Nanobody variants against EthD

How does a binder grip a surface with so few large side chains? This mostly helical site on the ethyl tert-butyl ether degradation protein EthD, from Helotiales, scatters its bulky and polar groups among glycines, alanines and prolines. Every structure and binding outcome here comes from computation, with nothing measured.

The target: MSLIVTVMYPKTETSTFDMDYYMKTHMPLVQEKWGSHGLKNWTVTKLDESGGYSVQALLWFESKEAWAKAGAAEGPTIMGDVPNFSSEQPLLVFGGEVERVV

The starting nanobody: EVQLVESGGGVVQPGGSLRLSCAASGFTFSVAAMYWYRQAAGIERELIASINTDGRAKYVDSVKGRFTISRDNSENTMYLQMNSLRAEDTGLYYCAAFLLSDDLGFELYWGQGTLVTVSS

Structure prediction before any mutation:
């Protein structure tokens, strides 16, 4: 059963987010470290900030078990990079895809 | 139970030095990225330094060259050496760890803070 990890970066009056670093450095790091731990694909969306968040990533993992192992093995490395692009720590929300219509 | 206990704060004159410590327990310290934040009165907490699991450090511009973050994984302790202190460095200094939580997400866990006052 596949898992979607939704990663949301809060927007505050003083928050900062470096999209160039995120796309050129952080997301390649995520792919390098979590690609062998069941990460299937991902997307990044620049959000309308009126909802209180600036950036969203969606990460498709093979399973909840794959995510648990990925987080334990490489999570510290990936989360240790967050200060290089975001003043805010991300909020993670978990779920599964119900249906996709093309 | 995750615990982070800061110590080493105090009153110091401008140009002086302090060394802060953060004693950690309740998690595997050696696999956690660790952070120092500070909070001046009336202002949100701000990140000032981070150190990853292999000891690589990052700093915000306002403290670069003056502050040094370090860790001792054998003692489960993180340090902040603060040199050339300025009045604007006055605030409550927090240790934080971004850890895998029970719900398989990641969350910041905080200490109680240690107060640093830079005044003449």
């Amino acid at each position: 059963m596949s898992l979607i990890v939704t990663v949301m970066y809060p927007k505050t009056e003083t928050s900062t987010f470096d999209m160039d670093y995120y796309m050129k450095t952080h997301m390649p790091l995520v792919q390098e470290k979590w690609g062998s731990h069941g990460l299937k694909n991902w997307t990044v969306t620049k959000l309308d900030e009126s909802g209180g968040y600036s950036v969203q990533a969606l990460l498709w993992f093979e399973s909840k078990e794959a995510w648990a192992k990925a987080g334990a093995a490489e999570g510290p490395t990936i989360m240790g990079d967050v200060p290089n692009f975001s003043s805010e720590q991300p909020l993670l929300v978990f779920g599964g895809e119900v249906e996709r219509v093309v | 139970e995750v615990q982070l206990v800061e110590s080493g704060g105090g009153v110091v004159q401008p140009g002086g030095s302090l060394r802060l410590s953060c004693a950690a327990s309740g998690f595997t310290f050696s696999v956690a990225a660790m952070y120092w934040y500070r909070q001046a009165a009336g202002i949100e907490r701000e990140l000032i330094a981070s150190i990853n699991t292999d000891g690589r450090a990052k700093y915000v511009d306002s403290v670069k060259g003056r502050f040094t973050i370090s860790r001792d994984n054998s003692e489960n302790t993180m340090y902040l050496q603060m040199n050339s202190l300025r009045a604007e460095d006055t605030g409550l200094y927090y240790c934080a760890a971004f850890l895998l939580s029970d719900d398989l997400g990641f969350e910041l866990y905080w200490g109680q803070g240690t107060l640093v006052t830079v005044s003449s």

Numbering is sequential along each chain, without an antibody scheme. Each candidate alters the parent sequence, meaning the best nanobody so far.

Q: In CDR1, Y35 hydrogen-bonds to the backbone of target M79 and rests against P83. Is Y35->F predicted to bind more strongly or more weakly than the parent sequence?

A: Far more weakly. No reliable pose emerges. Phenylalanine lacks only the hydroxyl, which suggests that the hydrogen bond matters.

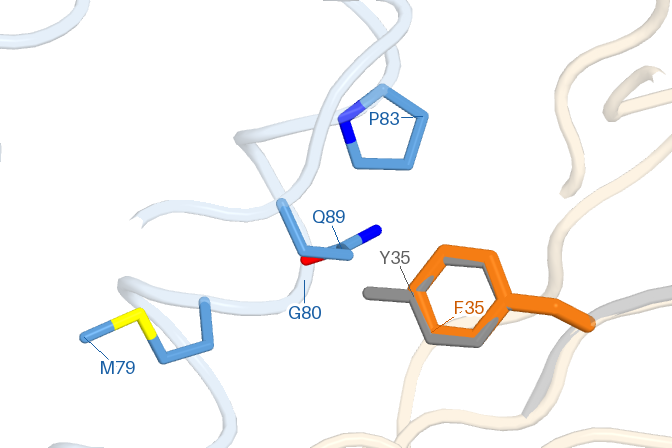
Y35->F laid onto the parent pose, with the old side chain gray, the new one orange, and target M79, G80, P83 and Q89 blue. Here and below, any dashes link polar atoms that lie close in one sampled model; the discussion ignores those that don't recur across predictions.

Q: In CDR3, F106 lies against target W67, G71, G75 and M79. Does Y35->P + F106->L, which also replaces that tyrosine, raise predicted binding?

A: It doesn't; it lowers it sharply. The pose is uncertain. Two rings disappear and proline may distort the binder's strand, but the blame cannot be divided.

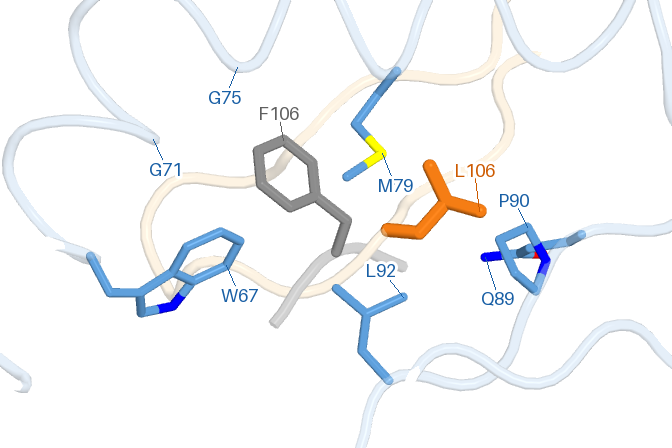
F106->L near target W67, G71, G75 and M79.

Q: Binder L104 touches target K64 and A68 and makes a backbone hydrogen bond with W67, while binder L108 meets target Q89. Following L104->V + L108->V, how does binding compare?

A: It is predicted to be worse, and no clear pose forms. Valine may be too short at either position or both.

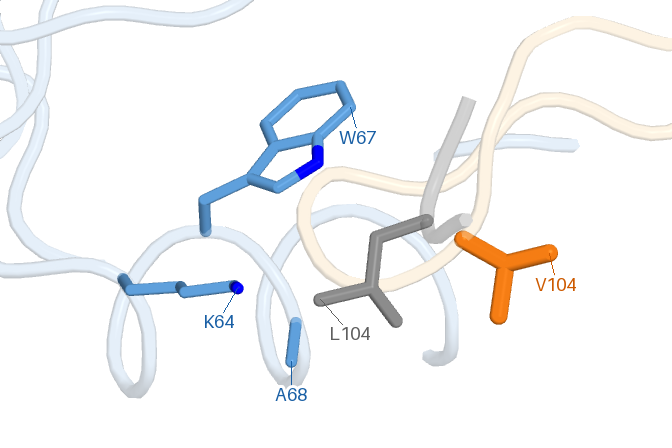
L104->V on the parent pose, near target K64, W67 and A68.

Q: In CDR3, F98 presses on target M79, Q89 and P90, and D103 grazes target F94. Does F98->N + D103->F compromise recognition?

A: Yes, predicted recognition suffers badly. With no dependable pose, either the lost ring or the added bulk could be responsible.

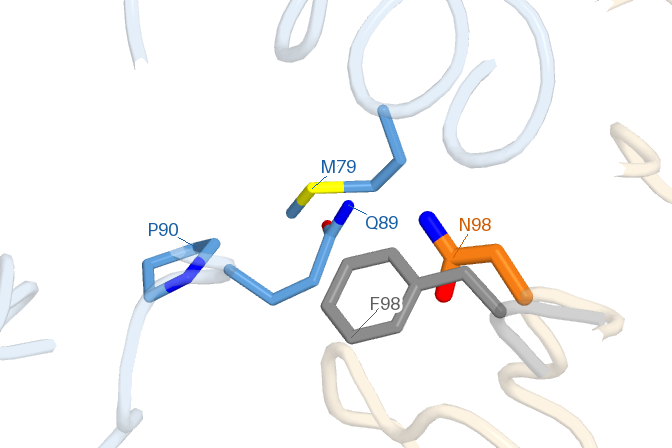
F98->N on the parent pose, near target M79, Q89 and P90.

Q: Binder A32 has no lasting target contact, whereas F98 covers target M79, Q89 and P90. True or false: A32->S + F98->Y weakens predicted binding?

A: True, greatly. The pose is unresolved. An extra hydroxyl may fit poorly at 98, though this pair cannot establish that.

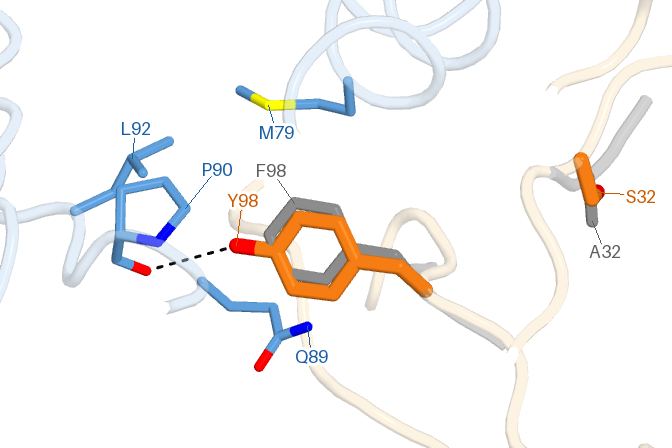
A32->S + F98->Y, with target M79, Q89, P90 and L92.

Q: Is F106->Y, at the ring facing target W67, G71, G75 and M79, expected to enhance or reduce affinity?

A: It is expected to reduce it. No settled pose results. Glycines let a ring approach a helix closely, perhaps leaving little room for a hydroxyl.

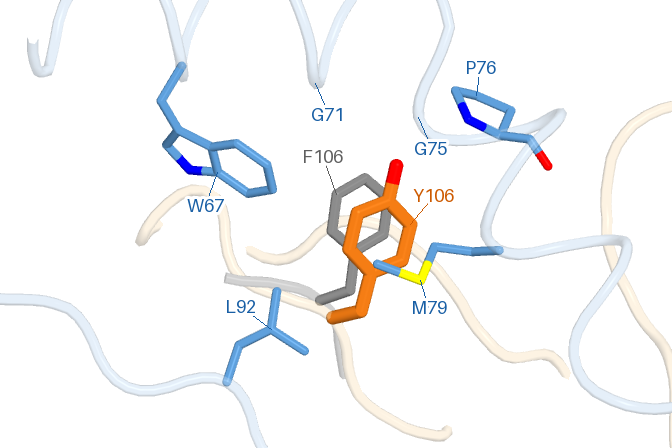
F106->Y near target W67, G71, G75 and M79.

Q: Binder F98 and L108 both touch target Q89, with the ring also reaching M79 and P90. Is F98->L + L108->R a stronger or weaker binder?

A: Far weaker, by prediction, with no trustworthy pose. Shrinking one side chain and charging the other may disrupt their shared patch.

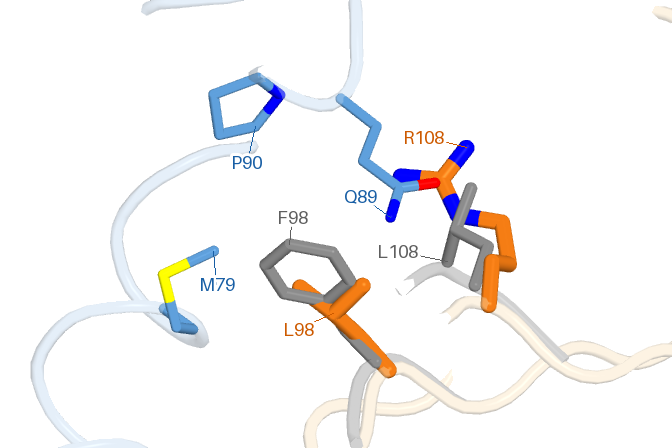
F98->L + L108->R near target M79, Q89 and P90.

Q: In CDR2, K58 leans on target N84. Does K58->L raise predicted binding?

A: It doesn't; it lowers it. The placement becomes uncertain. A flexible side chain with a polar tip plausibly suits asparagine better than a branched hydrocarbon does.

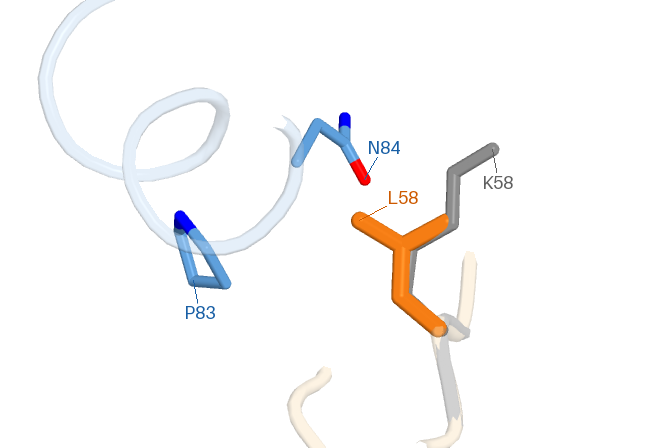
K58->L on the parent pose, near target P83 and N84.

Q: N52, also in CDR2, makes no consistent target contact. Following N52->A, how does the binder compare with the parent sequence?

A: It is predicted to bind far better and becomes the parent sequence. A52 meets target P83, binder T53 gains a backbone-to-backbone hydrogen bond with target G80, and target N84 gains a hydrogen bond with binder D54 and contact with binder R56. The smaller residue probably lets the whole loop settle closer.

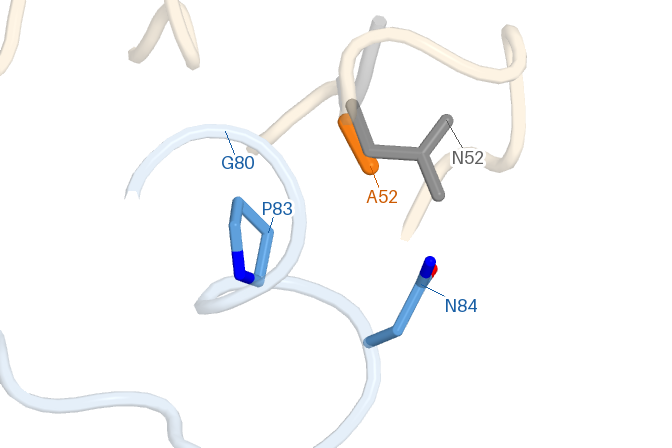
N52->A, with the old binder laid onto the new pose, near target G80, P83 and N84.

Q: In CDR3, L100 touches target A72, and G105 skims target L92 and F94. Does L100->R + G105->N compromise recognition?

A: No, predicted recognition improves, and both changes carry forward. R100 hydrogen-bonds to the backbone of target A68 and lies along G71 and A72, while N105 meets target F94. Binder L104 trades packing on target A68 for K64, W67 and F94, and binder F106 loses target P76. The new bond and packing may both help, but neither change is isolated.

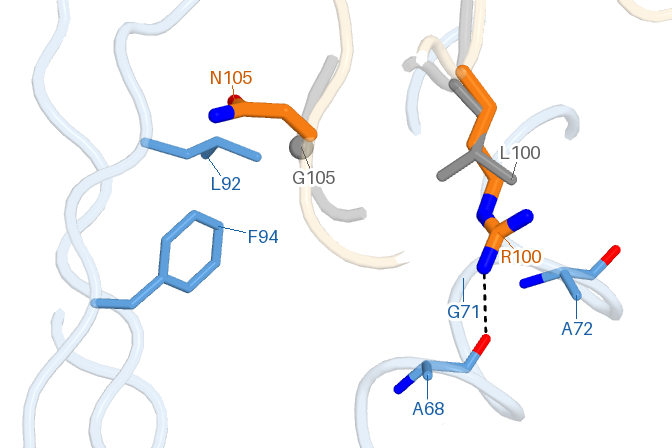
L100->R + G105->N near target A68, G71, A72, L92 and F94.

Q: In CDR1, V31 rests on target P76. True or false: V31->I weakens binding?

A: False; predicted binding barely shifts, and valine stays. Isoleucine touches the same proline, so its extra carbon apparently adds little.

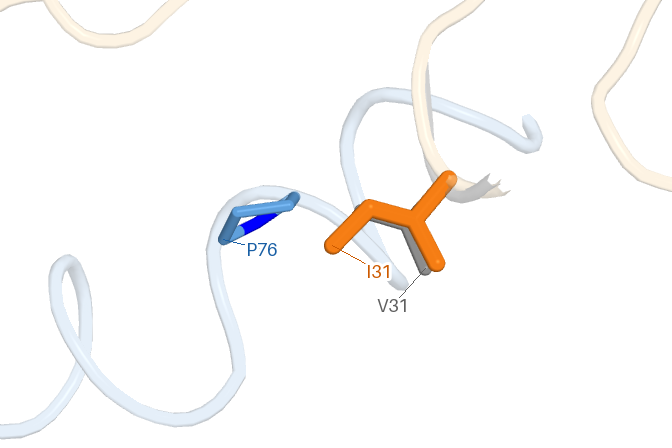
V31->I beside target P76.

Q: Binder T53 touches target G80 and shares a backbone hydrogen bond with it. Is T53->P expected to enhance or reduce affinity?

A: It is expected to enhance it, and joins the parent sequence. P53 still touches G80, without the bond. Binder S50 and A52 lose their packing on target P83, while binder D54 no longer sits near the like charge of target D81. A stiffer loop or reduced repulsion may outweigh the losses.

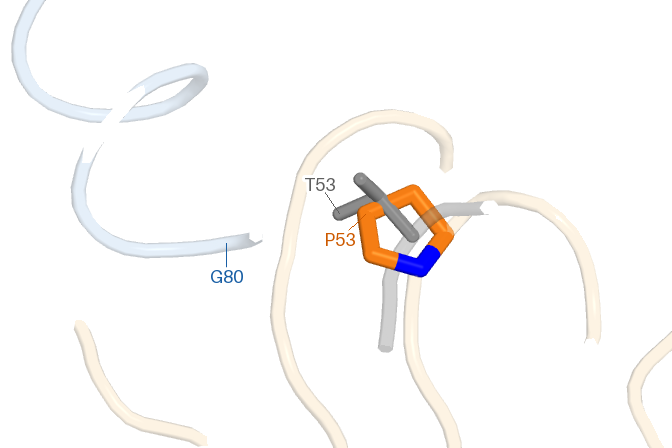
T53->P beside target G80.

Q: Binder A32 now just brushes target G80. Is A32->S alone a stronger or weaker binder?

A: Neither; it is predicted to be about on par and is not kept. Serine finds no stable contact. This points toward F98->Y as the trouble in the earlier pair, although the parent sequence differs.

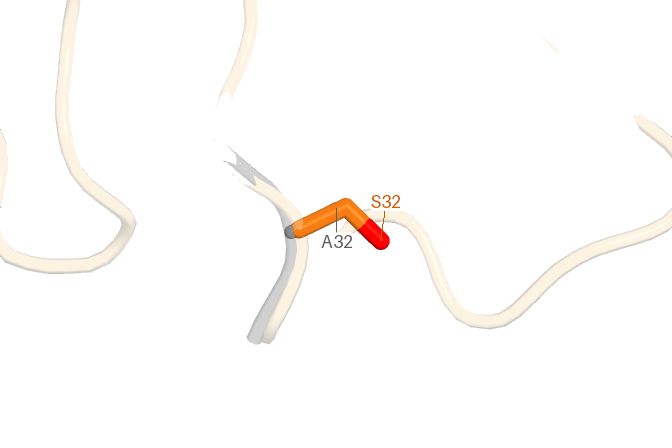
A32->S, with no target residue close enough to draw.

Q: Binder Y35 now hydrogen-bonds to target Q89 while still touching P83. Does Y35->S raise predicted binding?

A: It doesn't; it lowers it steeply, leaving no reliable pose. Taken with the phenylalanine result, this suggests that the position needs both the ring and the hydroxyl it holds out.

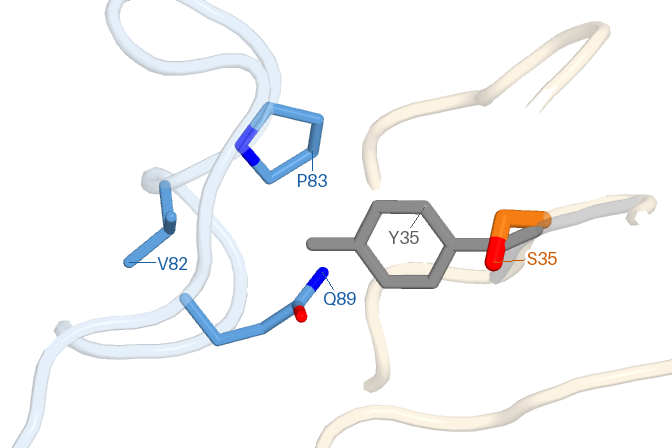
Y35->S on the parent pose, near target V82, P83 and Q89.

Q: With binder P53 in place, V31 still touches target P76. Following V31->I, how does binding compare?

A: It is predicted to be comparable, so valine stays again. Isoleucine keeps that contact and adds no other.

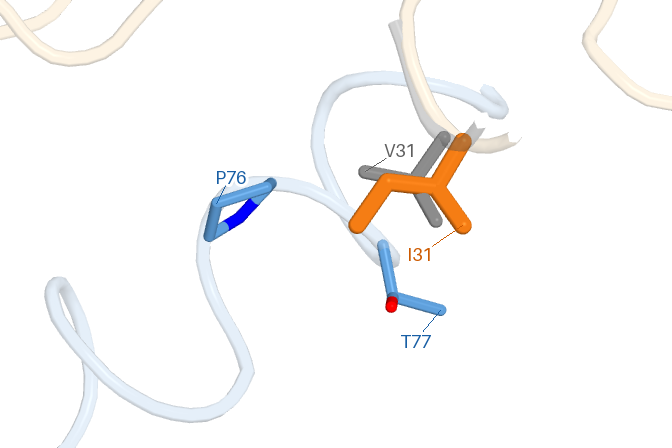
V31->I near target P76 and T77.

Q: Binder F106 now sits against target G75 and M79. Does F106->N compromise recognition?

A: Yes, predicted recognition is severely compromised, and the pose is unclear. A small polar amide probably cannot replace a broad nonpolar face against glycine and methionine.

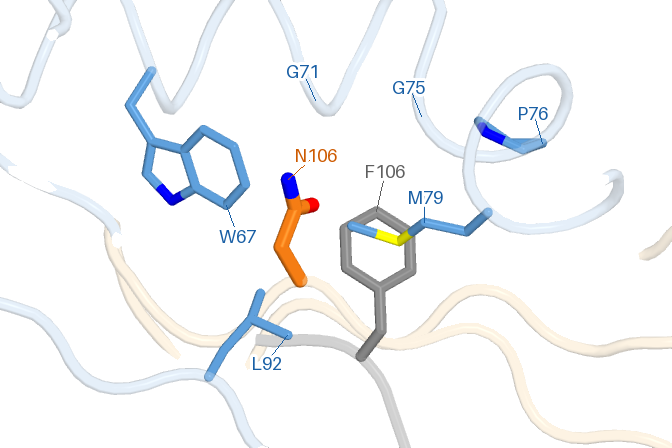
F106->N near target W67, G71, G75 and M79.

Q: Binder F98 covers target M79, Q89 and P90, while R100 bonds to the backbone of target A68 and touches G71 and A72. True or false: F98->S + R100->W weakens predicted binding?

A: True, by a wide margin. S98 hydrogen-bonds to target Q89, and W100 spreads over target W67, A68, G71 and A72. Binder L104 shifts its packing from target W67 and F94 to A68, and binder F106 regains target W67. These gains apparently cannot repay the lost packing and backbone bond, though each change's share is unknown.

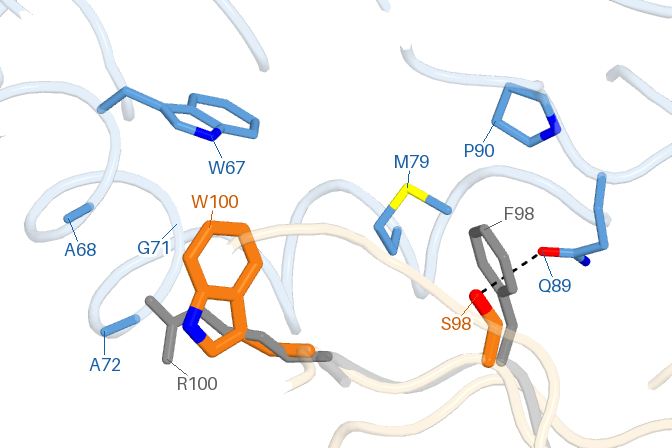
F98->S + R100->W near target W67, A68, G71, A72, M79, Q89 and P90.

Q: Binder A52 lightly touches target G80, P83 and N84, and R100 engages target A68, G71 and A72. Is A52->Y + R100->I expected to enhance or reduce affinity?

A: It is expected to reduce it greatly. No convincing pose appears. Tyrosine may crowd CDR2, and isoleucine cannot make arginine's hydrogen bond, so either could contribute.

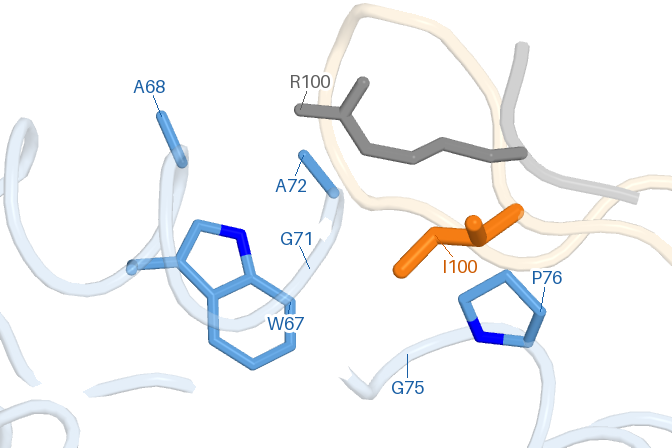
R100->I on the parent pose, near target A68, G71 and A72.

The best candidate overall carries N52->A + T53->P + L100->R + G105->N. It has a confidently modelled interface and is predicted to bind far better than the start.

Its sequence: EVQLVESGGGVVQPGGSLRLSCAASGFTFSVAAMYWYRQAAGIERELIASIAPDGRAKYVDSVKGRFTISRDNSENTMYLQMNSLRAEDTGLYYCAAFLRSDDLNFELYWGQGTLVTVSS

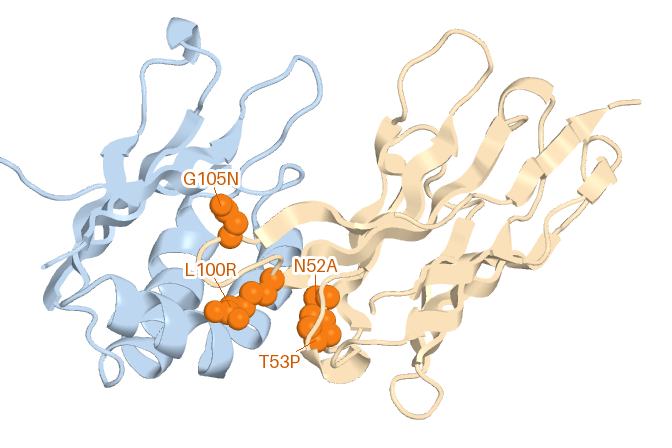
The final complex, with the target pale blue, the binder pale orange, and side chains that differ from the start as orange spheres.

So what does this target want? The predictions favor an aromatic core on the binder: tyrosine at 35 against target P83 and Q89, phenylalanine at 98 over target M79, Q89 and P90, and phenylalanine at 106 against target G75 and M79. The case for 98 rests on paired changes.

In CDR2, they favor a small residue at 52, proline at 53 against target G80, and lysine at 58 beside target N84. In CDR3, again judging from pairs, they favor arginine at 100 reaching the target's backbone, asparagine at 105 against target F94, and leucines at 104 and 108. Binder positions 31 and 32 tolerate the conservative changes tried, without benefit.

The predictions argue against shrinking the core rings, removing the hydroxyl at 35, adding one at 106 or probably 98, and putting a purely nonpolar side chain at 58. Bulk at 52 also looks worth avoiding, since a residue that makes little contact itself may keep its neighbors from reaching the target.